# Mutations in a minibinder against an Emp24/gp25L/p24 family protein

The target was an Emp24/gp25L/p24 family protein from Chloroflexota.

Target sequence: MFFLSGCFLISGAVESTDSTPDGGNVYVGFVSAEGNDTRTVTTNFPNQTLEVTVFAQNQNGQMRVEILDTQNSVSLVVDGQAEEQARVGTVQTNAAGEFRYRVRTTGAQRGAFQILYQPTNG

Starting binder sequence: DDSKRNMINMFVSFMKHKLKQYFGYELTEEEEELLVEILEGMDIEEIVELVRNFQRFIRRYKEENQ

Co-folded model of the target and the binder:
Amino acid sequence: MFFLSGCFLISGAVESTDSTPDGGNVYVGFVSAEGNDTRTVTTNFPNQTLEVTVFAQNQNGQMRVEILDTQNSVSLVVDGQAEEQARVGTVQTNAAGEFRYRVRTTGAQRGAFQILYQPTNG
Amino acid sequence: DDSKRNMINMFVSFMKHKLKQYFGYELTEEEEELLVEILEGMDIEEIVELVRNFQRFIRRYKEENQ
């Protein structure tokens, strides 16, 4: 097996995503994770600034969670640790209501991240 | 196992932040422990529904007080 960047391997994953008129929630838990993944979140909030709260924790290895707009500008970075880490920031959605997140892992073990978002104006 | 507990802890942290932000209310350690205990009694779908309801509550508060 080749260990090249751009491949994302995840085991024991528990994923939950939810999008409503009042906000949204992305949760990903895992036993192990290696590599990088970028995903688009489609929200109910086109052309708006969202407040984003990101939680991250992992018992071993390294994990970084980044929040991006659709032009790949990073607005928030959270590095996981054994103790839960939390950051609050904002992101601008496009006309389709999209923003992105990117998770970068190196030997990450027994971890999770959660992204909760809602509009700032409303 | 770890996944449900992680989700509960993260959601309780979220509620703590929002209650302080919008109402100036600081959860006590006893209140945090009670919330975790209550959430442990729920399945994952019930917890997700509670997250929806909490976000709706915050949104309505903001609309009524803006």

All structures and binding outcomes were computed predictions, and none was tested by experiment.

## Q21H

Gln21, in helix 1 of the binder, formed a hydrogen bond with target Glu51. Its mutation to histidine ranked worse than the starting design, which was kept. His21 made no steady contact with the target, possibly because the shorter, stiffer side chain could not reach the carboxylate.

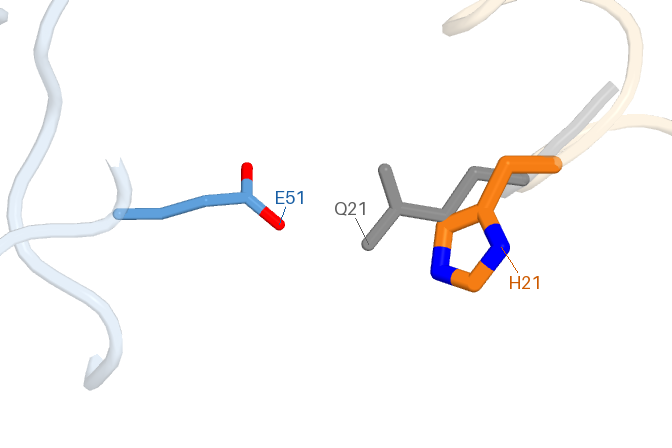
Q21H beside target Glu51, with the old side chain in gray, the new one in orange and the target residue in blue. Each close-up shows one of several predicted models, with close polar atoms joined by dashes; the description keeps to bonds found in a majority of the models.

## Q55L and R59Q

Both mutations lay in binder helix 3. Gln55 had rested on target Gly23 and hydrogen-bonded to the backbone of Gly24 and Tyr117. Binder Arg59 had bonded to the backbone of target Pro21, touched Pro119 and formed a salt bridge with Asp22. The pair was predicted to impair binding severely and was discarded. The variant could not be placed reliably on the target. Leucine lacks a polar group and glutamine lacks a charge, so either loss may have mattered.

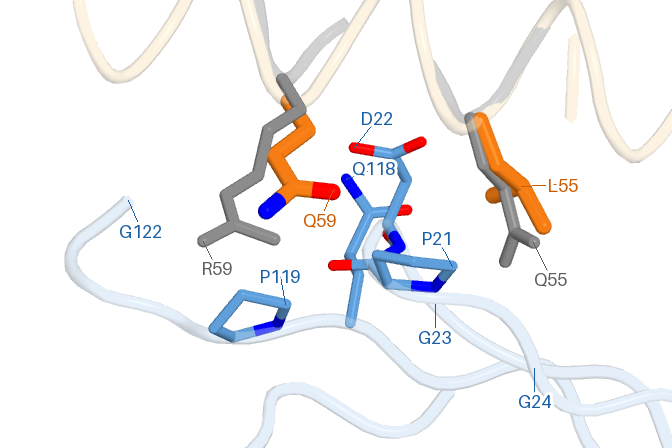
Q55L and R59Q laid onto the earlier pose, near target Pro21, Asp22, Gly23, Gly24 and Pro119.

## D2E

Asp2, at the start of binder helix 1, only grazed Arg110 in a target loop. Lengthening it to glutamate was predicted to improve binding, and this variant became the best design so far. Glu2 lay against Arg110 and formed a salt bridge with it. The extra methylene probably brought the same negative charge within pairing distance.

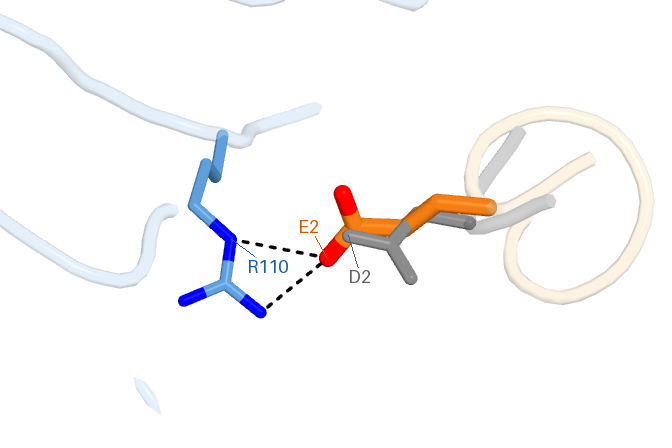
D2E next to target Arg110.

## R52E

This mutation reversed the charge of Arg52 in binder helix 3, which lay across target Asp18 and Thr20 and formed a salt bridge with Asp18. The variant ranked worse and was dropped. Glu52 still touched both residues but held its carboxylate close to that of Asp18, probably turning an attraction into a repulsion.

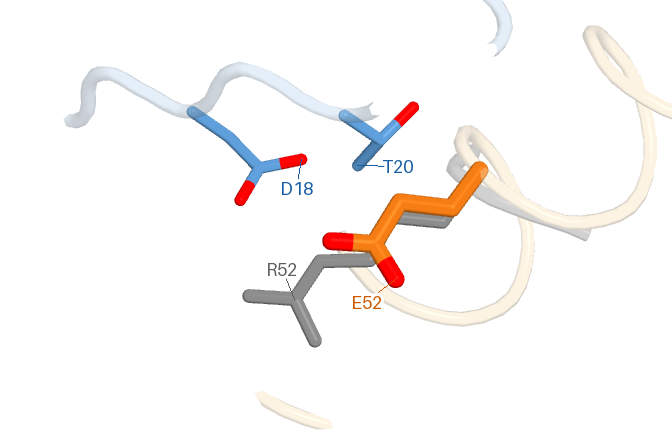
R52E with target Asp18 and Thr20.

## F14M

Methionine replaced Phe14 of binder helix 1, whose ring sat on the target strand residues Thr53, Phe55 and Leu116. The result ranked far worse, so Phe14 stayed. No dependable binding mode emerged. Although methionine is also hydrophobic, its flexible chain may have covered this patch less well than a flat aromatic ring.

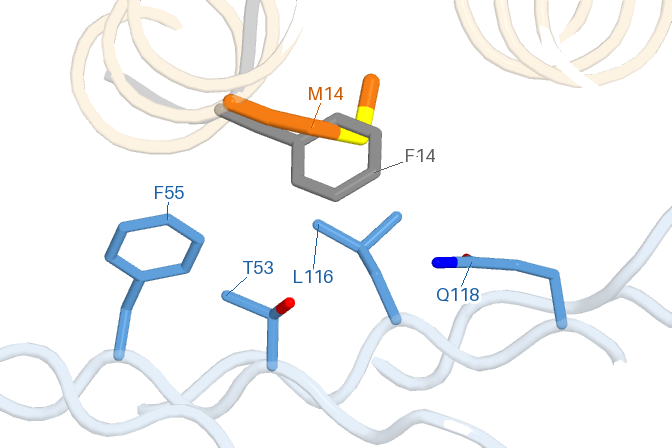
F14M superimposed on the earlier pose, with target Thr53, Phe55, Leu116 and Gln118.

## F11L

Phe11, also in binder helix 1, made only marginal contact with target Gln114. Changing it to leucine was predicted to impair binding greatly, and the mutation was not retained. The binder's position on the target became uncertain. So slight a contact did not explain the result, though the ring may have supported the binder's own fold.

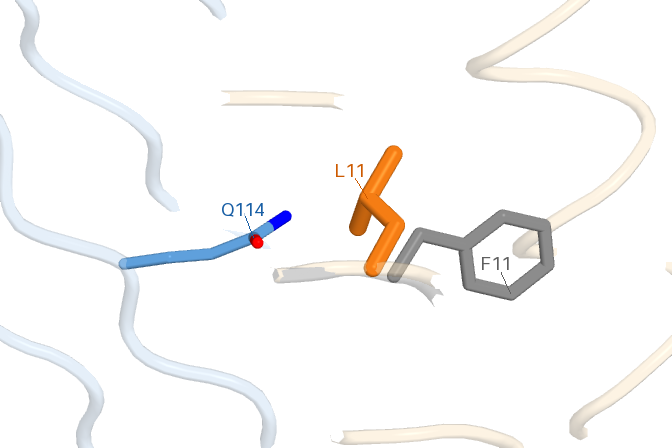
F11L laid onto the earlier pose beside target Gln114.

## N9D, Q21H, R52F and R56E

In binder helix 1, Asn9 and Gln21 lightly touched target Glu84 and Glu51, respectively. In helix 3, Arg52 paired with target Asp18, and Arg56 leaned on target Asp22. Mutated together, they gave a variant that ranked far worse and was set aside. It had no reliable pose. Removing arginines and adding carboxylates probably suited this acidic surface poorly, but the effect could not be assigned to any one mutation.

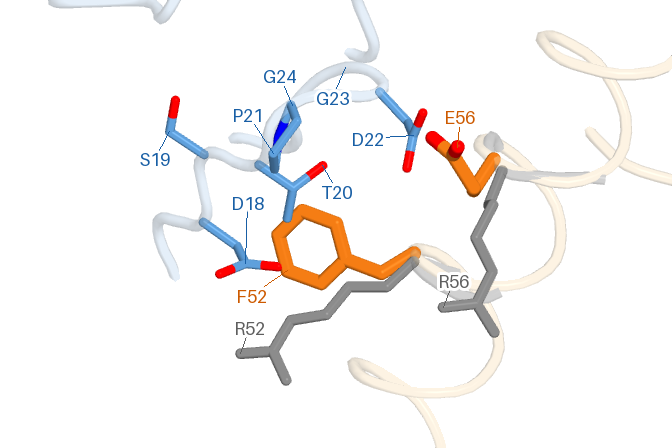
R52F and R56E overlaid on the earlier pose along the target stretch from Asp18 to Gly24.

## F14Y

This mutation added a hydroxyl to binder Phe14, the ring lying on target Thr53, Phe55 and Leu116. The variant ranked better, and F14Y joined D2E in the best design so far. Tyr14 kept the same partners, while binder Gln55 gained contact with target Gln118, including a hydrogen bond from its own backbone. Taken with F14M, this suggested a preference for an aromatic ring at position 14, although no contact directly explained the benefit of the hydroxyl.

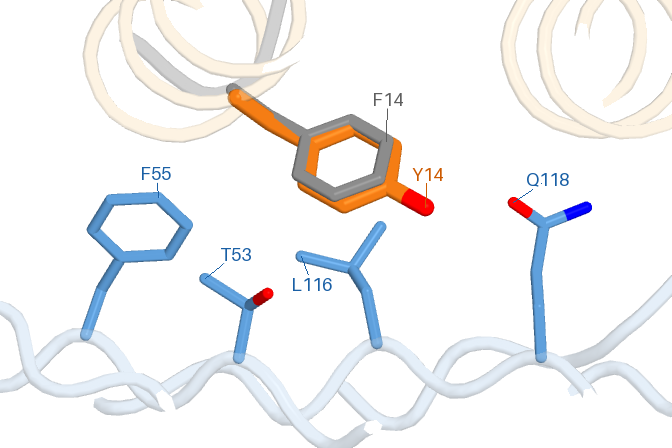
F14Y among target Thr53, Phe55, Leu116 and Gln118.

## I44Y

Ile44 in binder helix 3, which just brushed target Val14, was changed to tyrosine. This was predicted to impair binding sharply, and isoleucine was kept. The modelled complex was too uncertain to show where the ring went, and the faint original contact offered no explanation.

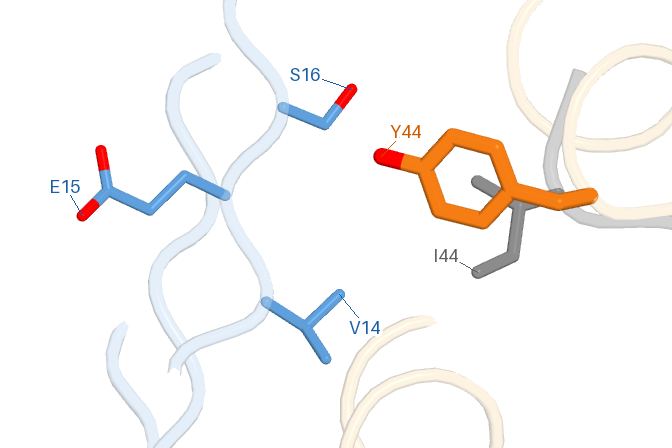
I44Y placed on the earlier pose near target Val14, Glu15 and Ser16.

## N6T, Q55F, R59M and K62I

Asn6 in binder helix 1 hydrogen-bonded to target Gln57 and touched Ala112. In helix 3, the binder's side chains bonded to the target backbone: Gln55 at Gly24, Arg59 at Pro21, and Lys62 at Pro119 and Thr120. The combined mutations ranked far worse and were rejected. No trustworthy pose was obtained. Phenylalanine, methionine and isoleucine cannot donate those hydrogen bonds, which was a plausible shared cause.

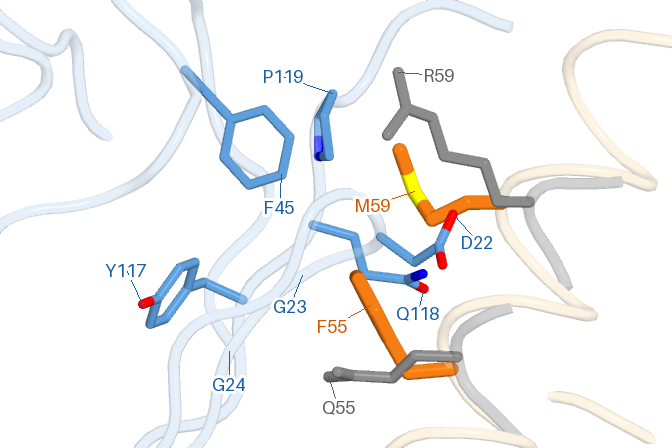
Q55F and R59M laid onto the earlier pose, with target Asp22 to Gly24 and Tyr117 to Pro119.

## E2N, F11V, Y22I and R59M

In binder helix 1, Glu2 formed the salt bridge with target Arg110, while Phe11 and Tyr22 skimmed target Gln114 and Glu51, respectively. Arg59 in helix 3 engaged target Pro21 and Asp22. This variant ranked far worse than the best design so far, which remained in place.

The binder adopted a different pose. Asn2 and Ile22 had no steady partners, Val11 grazed target Phe55 and Leu116, and Met59 lay on target Val14 and Ser16. Losing charged anchors on both helices may have allowed the shift.

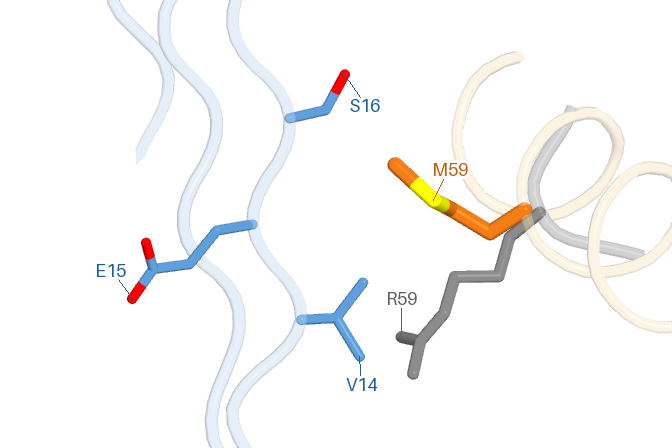
R59M near target Val14, Glu15 and Ser16, with the old binder laid onto the new pose.

## R59M

Here binder Arg59, which bonded to the backbone of target Pro21 and rested against Asp22, was mutated alone. Methionine was predicted to impair binding severely and was not adopted. The variant had no well-defined placement. This single change was thus enough for a large predicted loss, probably because methionine offers the acidic loop neither a hydrogen-bond donor nor a positive charge.

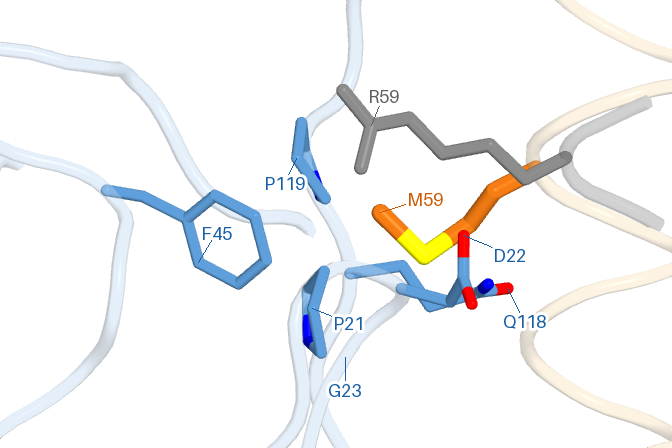
R59M superimposed on the earlier pose, near target Pro21, Asp22, Phe45 and Pro119.

## E2G, Q21A, V48T and K62L

In binder helix 1, Glu2 paired with target Arg110, and Gln21 lightly touched target Glu51. In helix 3, Val48 sat against target Asp18, while Lys62 bonded to the backbone of target Pro119 and Thr120 and touched Gly122. The variant ranked far worse and was discarded. Its binding mode was unresolved. Loss of the salt bridge or the lysine's hydrogen bonds could have contributed, but neither was tested alone.

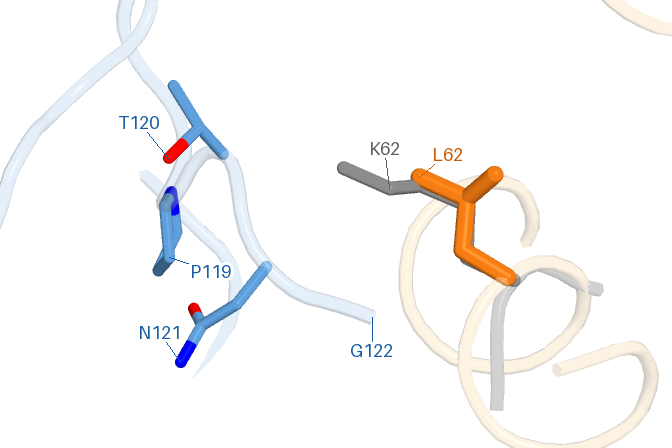
K62L overlaid on the earlier pose beside target Pro119, Thr120, Asn121 and Gly122.

## Q21M, R52S, Q55F and K62R

Binder Gln21 lay at the edge of target Glu51, and Arg52 held its salt bridge to target Asp18. Binder Gln55 contacted target Gly23, Gly24 and Gln118, and Lys62 reached the target's C-terminal backbone. Together the mutations were predicted to impair binding greatly, and none was carried forward. The binder could not be positioned with confidence. Every variant that replaced Gln55 with a hydrophobic residue fared poorly, but each carried other mutations, so its importance remained an inference.

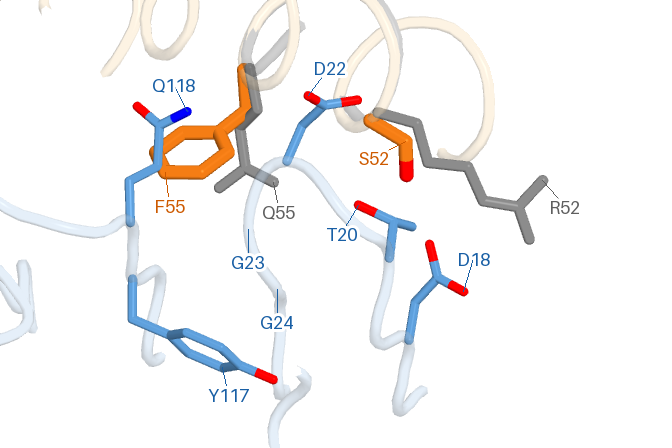
Q55F and R52S laid onto the earlier pose, with target Asp18, Thr20, Gly23, Gly24 and Gln118.

## S3I, N6T, H17I and I44Y

In binder helix 1, Ser3 touched target Val14 and hydrogen-bonded to Tyr27, Asn6 bonded to target Gln57 and touched Ala112, and His17 rested on target Val88. Ile44 in helix 3 grazed target Val14. The variant ranked better and became the best design so far, with all four mutations retained.

Ile3 lost the serine's side-chain hydrogen bond but kept the backbone bond to target Tyr27, and it spread across Val14, Tyr27, Gly29 and Phe30. Binder Thr6 made only faint contacts, Ile17 settled on target Phe55, and Tyr44 lay against target Val14. Binder Met7 also gained a backbone hydrogen bond to target Tyr27.

Broader hydrophobic coverage of the target's strands was a likely reason, although no mutation could be credited individually. Because I44Y alone had ranked far worse, its effect appeared to depend on the accompanying changes, perhaps on Ile3, which shared Val14 with it.

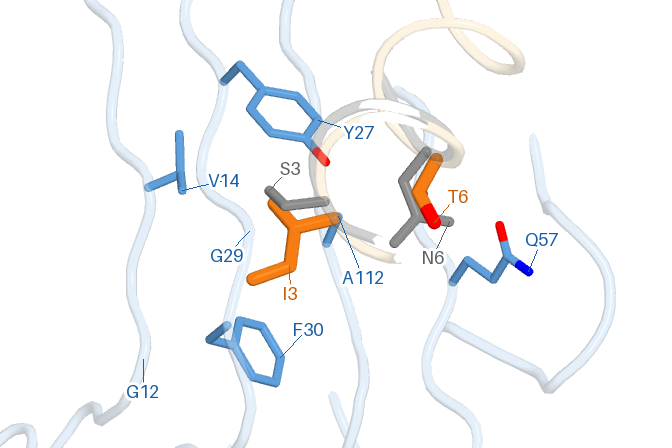
S3I and N6T with target Val14, Tyr27, Gly29, Phe30, Gln57 and Ala112.

## V51Y

Tyrosine replaced Val51 in binder helix 3, which sat against target Asn25. The mutation was predicted to impair binding severely, so valine remained. No reliable complex was obtained. The much larger ring may not have fitted where the helix approached the target strand.

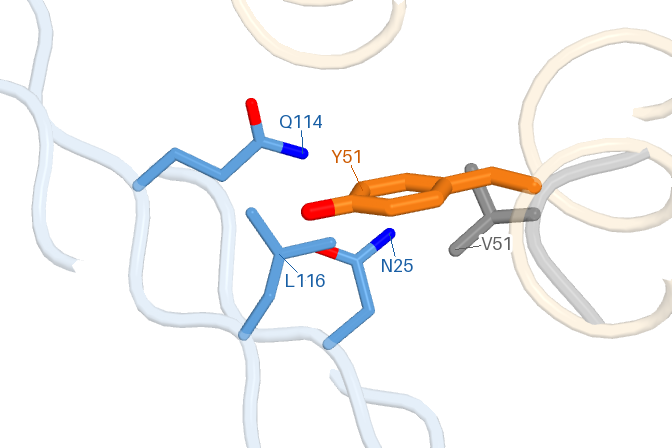
V51Y placed on the earlier pose among target Asn25, Gln114 and Leu116.

## M7V and V48N

Met7 in binder helix 1 lay on target Tyr27 and bonded to it through its backbone, while Val48 in helix 3 touched target Asp18. The double mutation was predicted to improve binding and was kept.

Val7 still contacted Tyr27, and Asn48 now rested on that ring and hydrogen-bonded to target Ser16 and Tyr27. The backbone bonds from binder positions 3 and 7 to Tyr27 disappeared. Elsewhere, binder Thr6 and Met10 gained contact with target Gln57, and the Met10 backbone bonded to target Glu84. The asparagine amide may have suited the nearby hydroxyls, with the smaller Val7 making room, but the two effects were not separated.

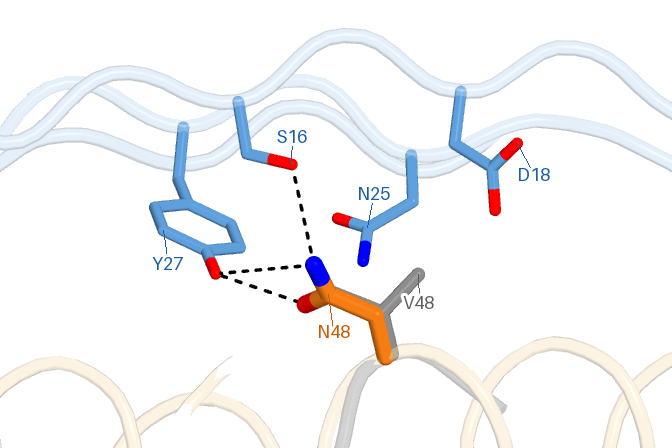
V48N with target Ser16, Asp18, Asn25 and Tyr27.

## Final design and target preferences

The best design overall carried D2E, S3I, N6T, M7V, F14Y, H17I, I44Y and V48N. It ranked far better than the starting design, and its interface was predicted with confidence.

Final binder sequence: DEIKRTVINMFVSYMKIKLKQYFGYELTEEEEELLVEILEGMDYEEINELVRNFQRFIRRYKEENQ

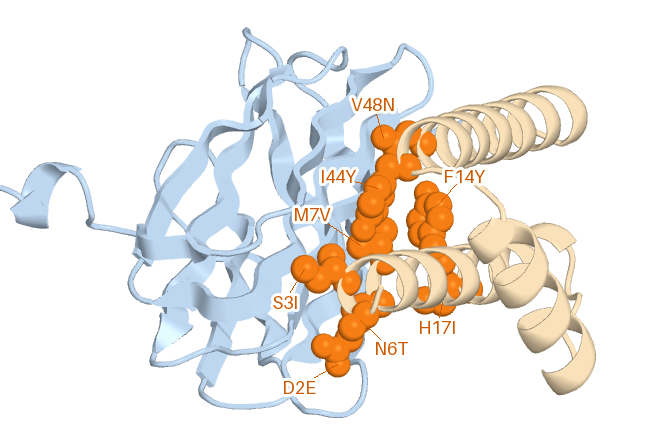
The final complex, with the target in pale blue, the binder in pale orange and side chains that differ from the start as orange spheres.

On binder helix 1, the predictions favored hydrophobic side chains over the target's strands. The clearest case was an aromatic ring at position 14, preferably tyrosine, against target Thr53, Phe55 and Leu116. Binder Met10, which was never mutated, sat centrally, and Ile3 and Ile17 extended the patch as part of a combined change. Polar residues flanked it: glutamate at position 2 reached target Arg110, while binder Lys18 and Gln21 met target Glu51.

On helix 3, the predictions favored positive charges and hydrogen-bond donors. Binder Arg52 paired with target Asp18, Arg59 engaged the target loop at Pro21 and Asp22, and binder Gln55 and Lys62 bonded to the target backbone. Of these, only the two arginines were tested singly. Compact valine was preferred to tyrosine at position 51, and Tyr44 and Asn48 were favored only in combinations.

The changes to avoid, according to the predictions, were placing a negative charge beside target Asp18, removing the aromatic rings at binder positions 11 and 14, adding bulk at position 51, and exchanging the backbone-binding side chains of helix 3 for hydrophobic ones.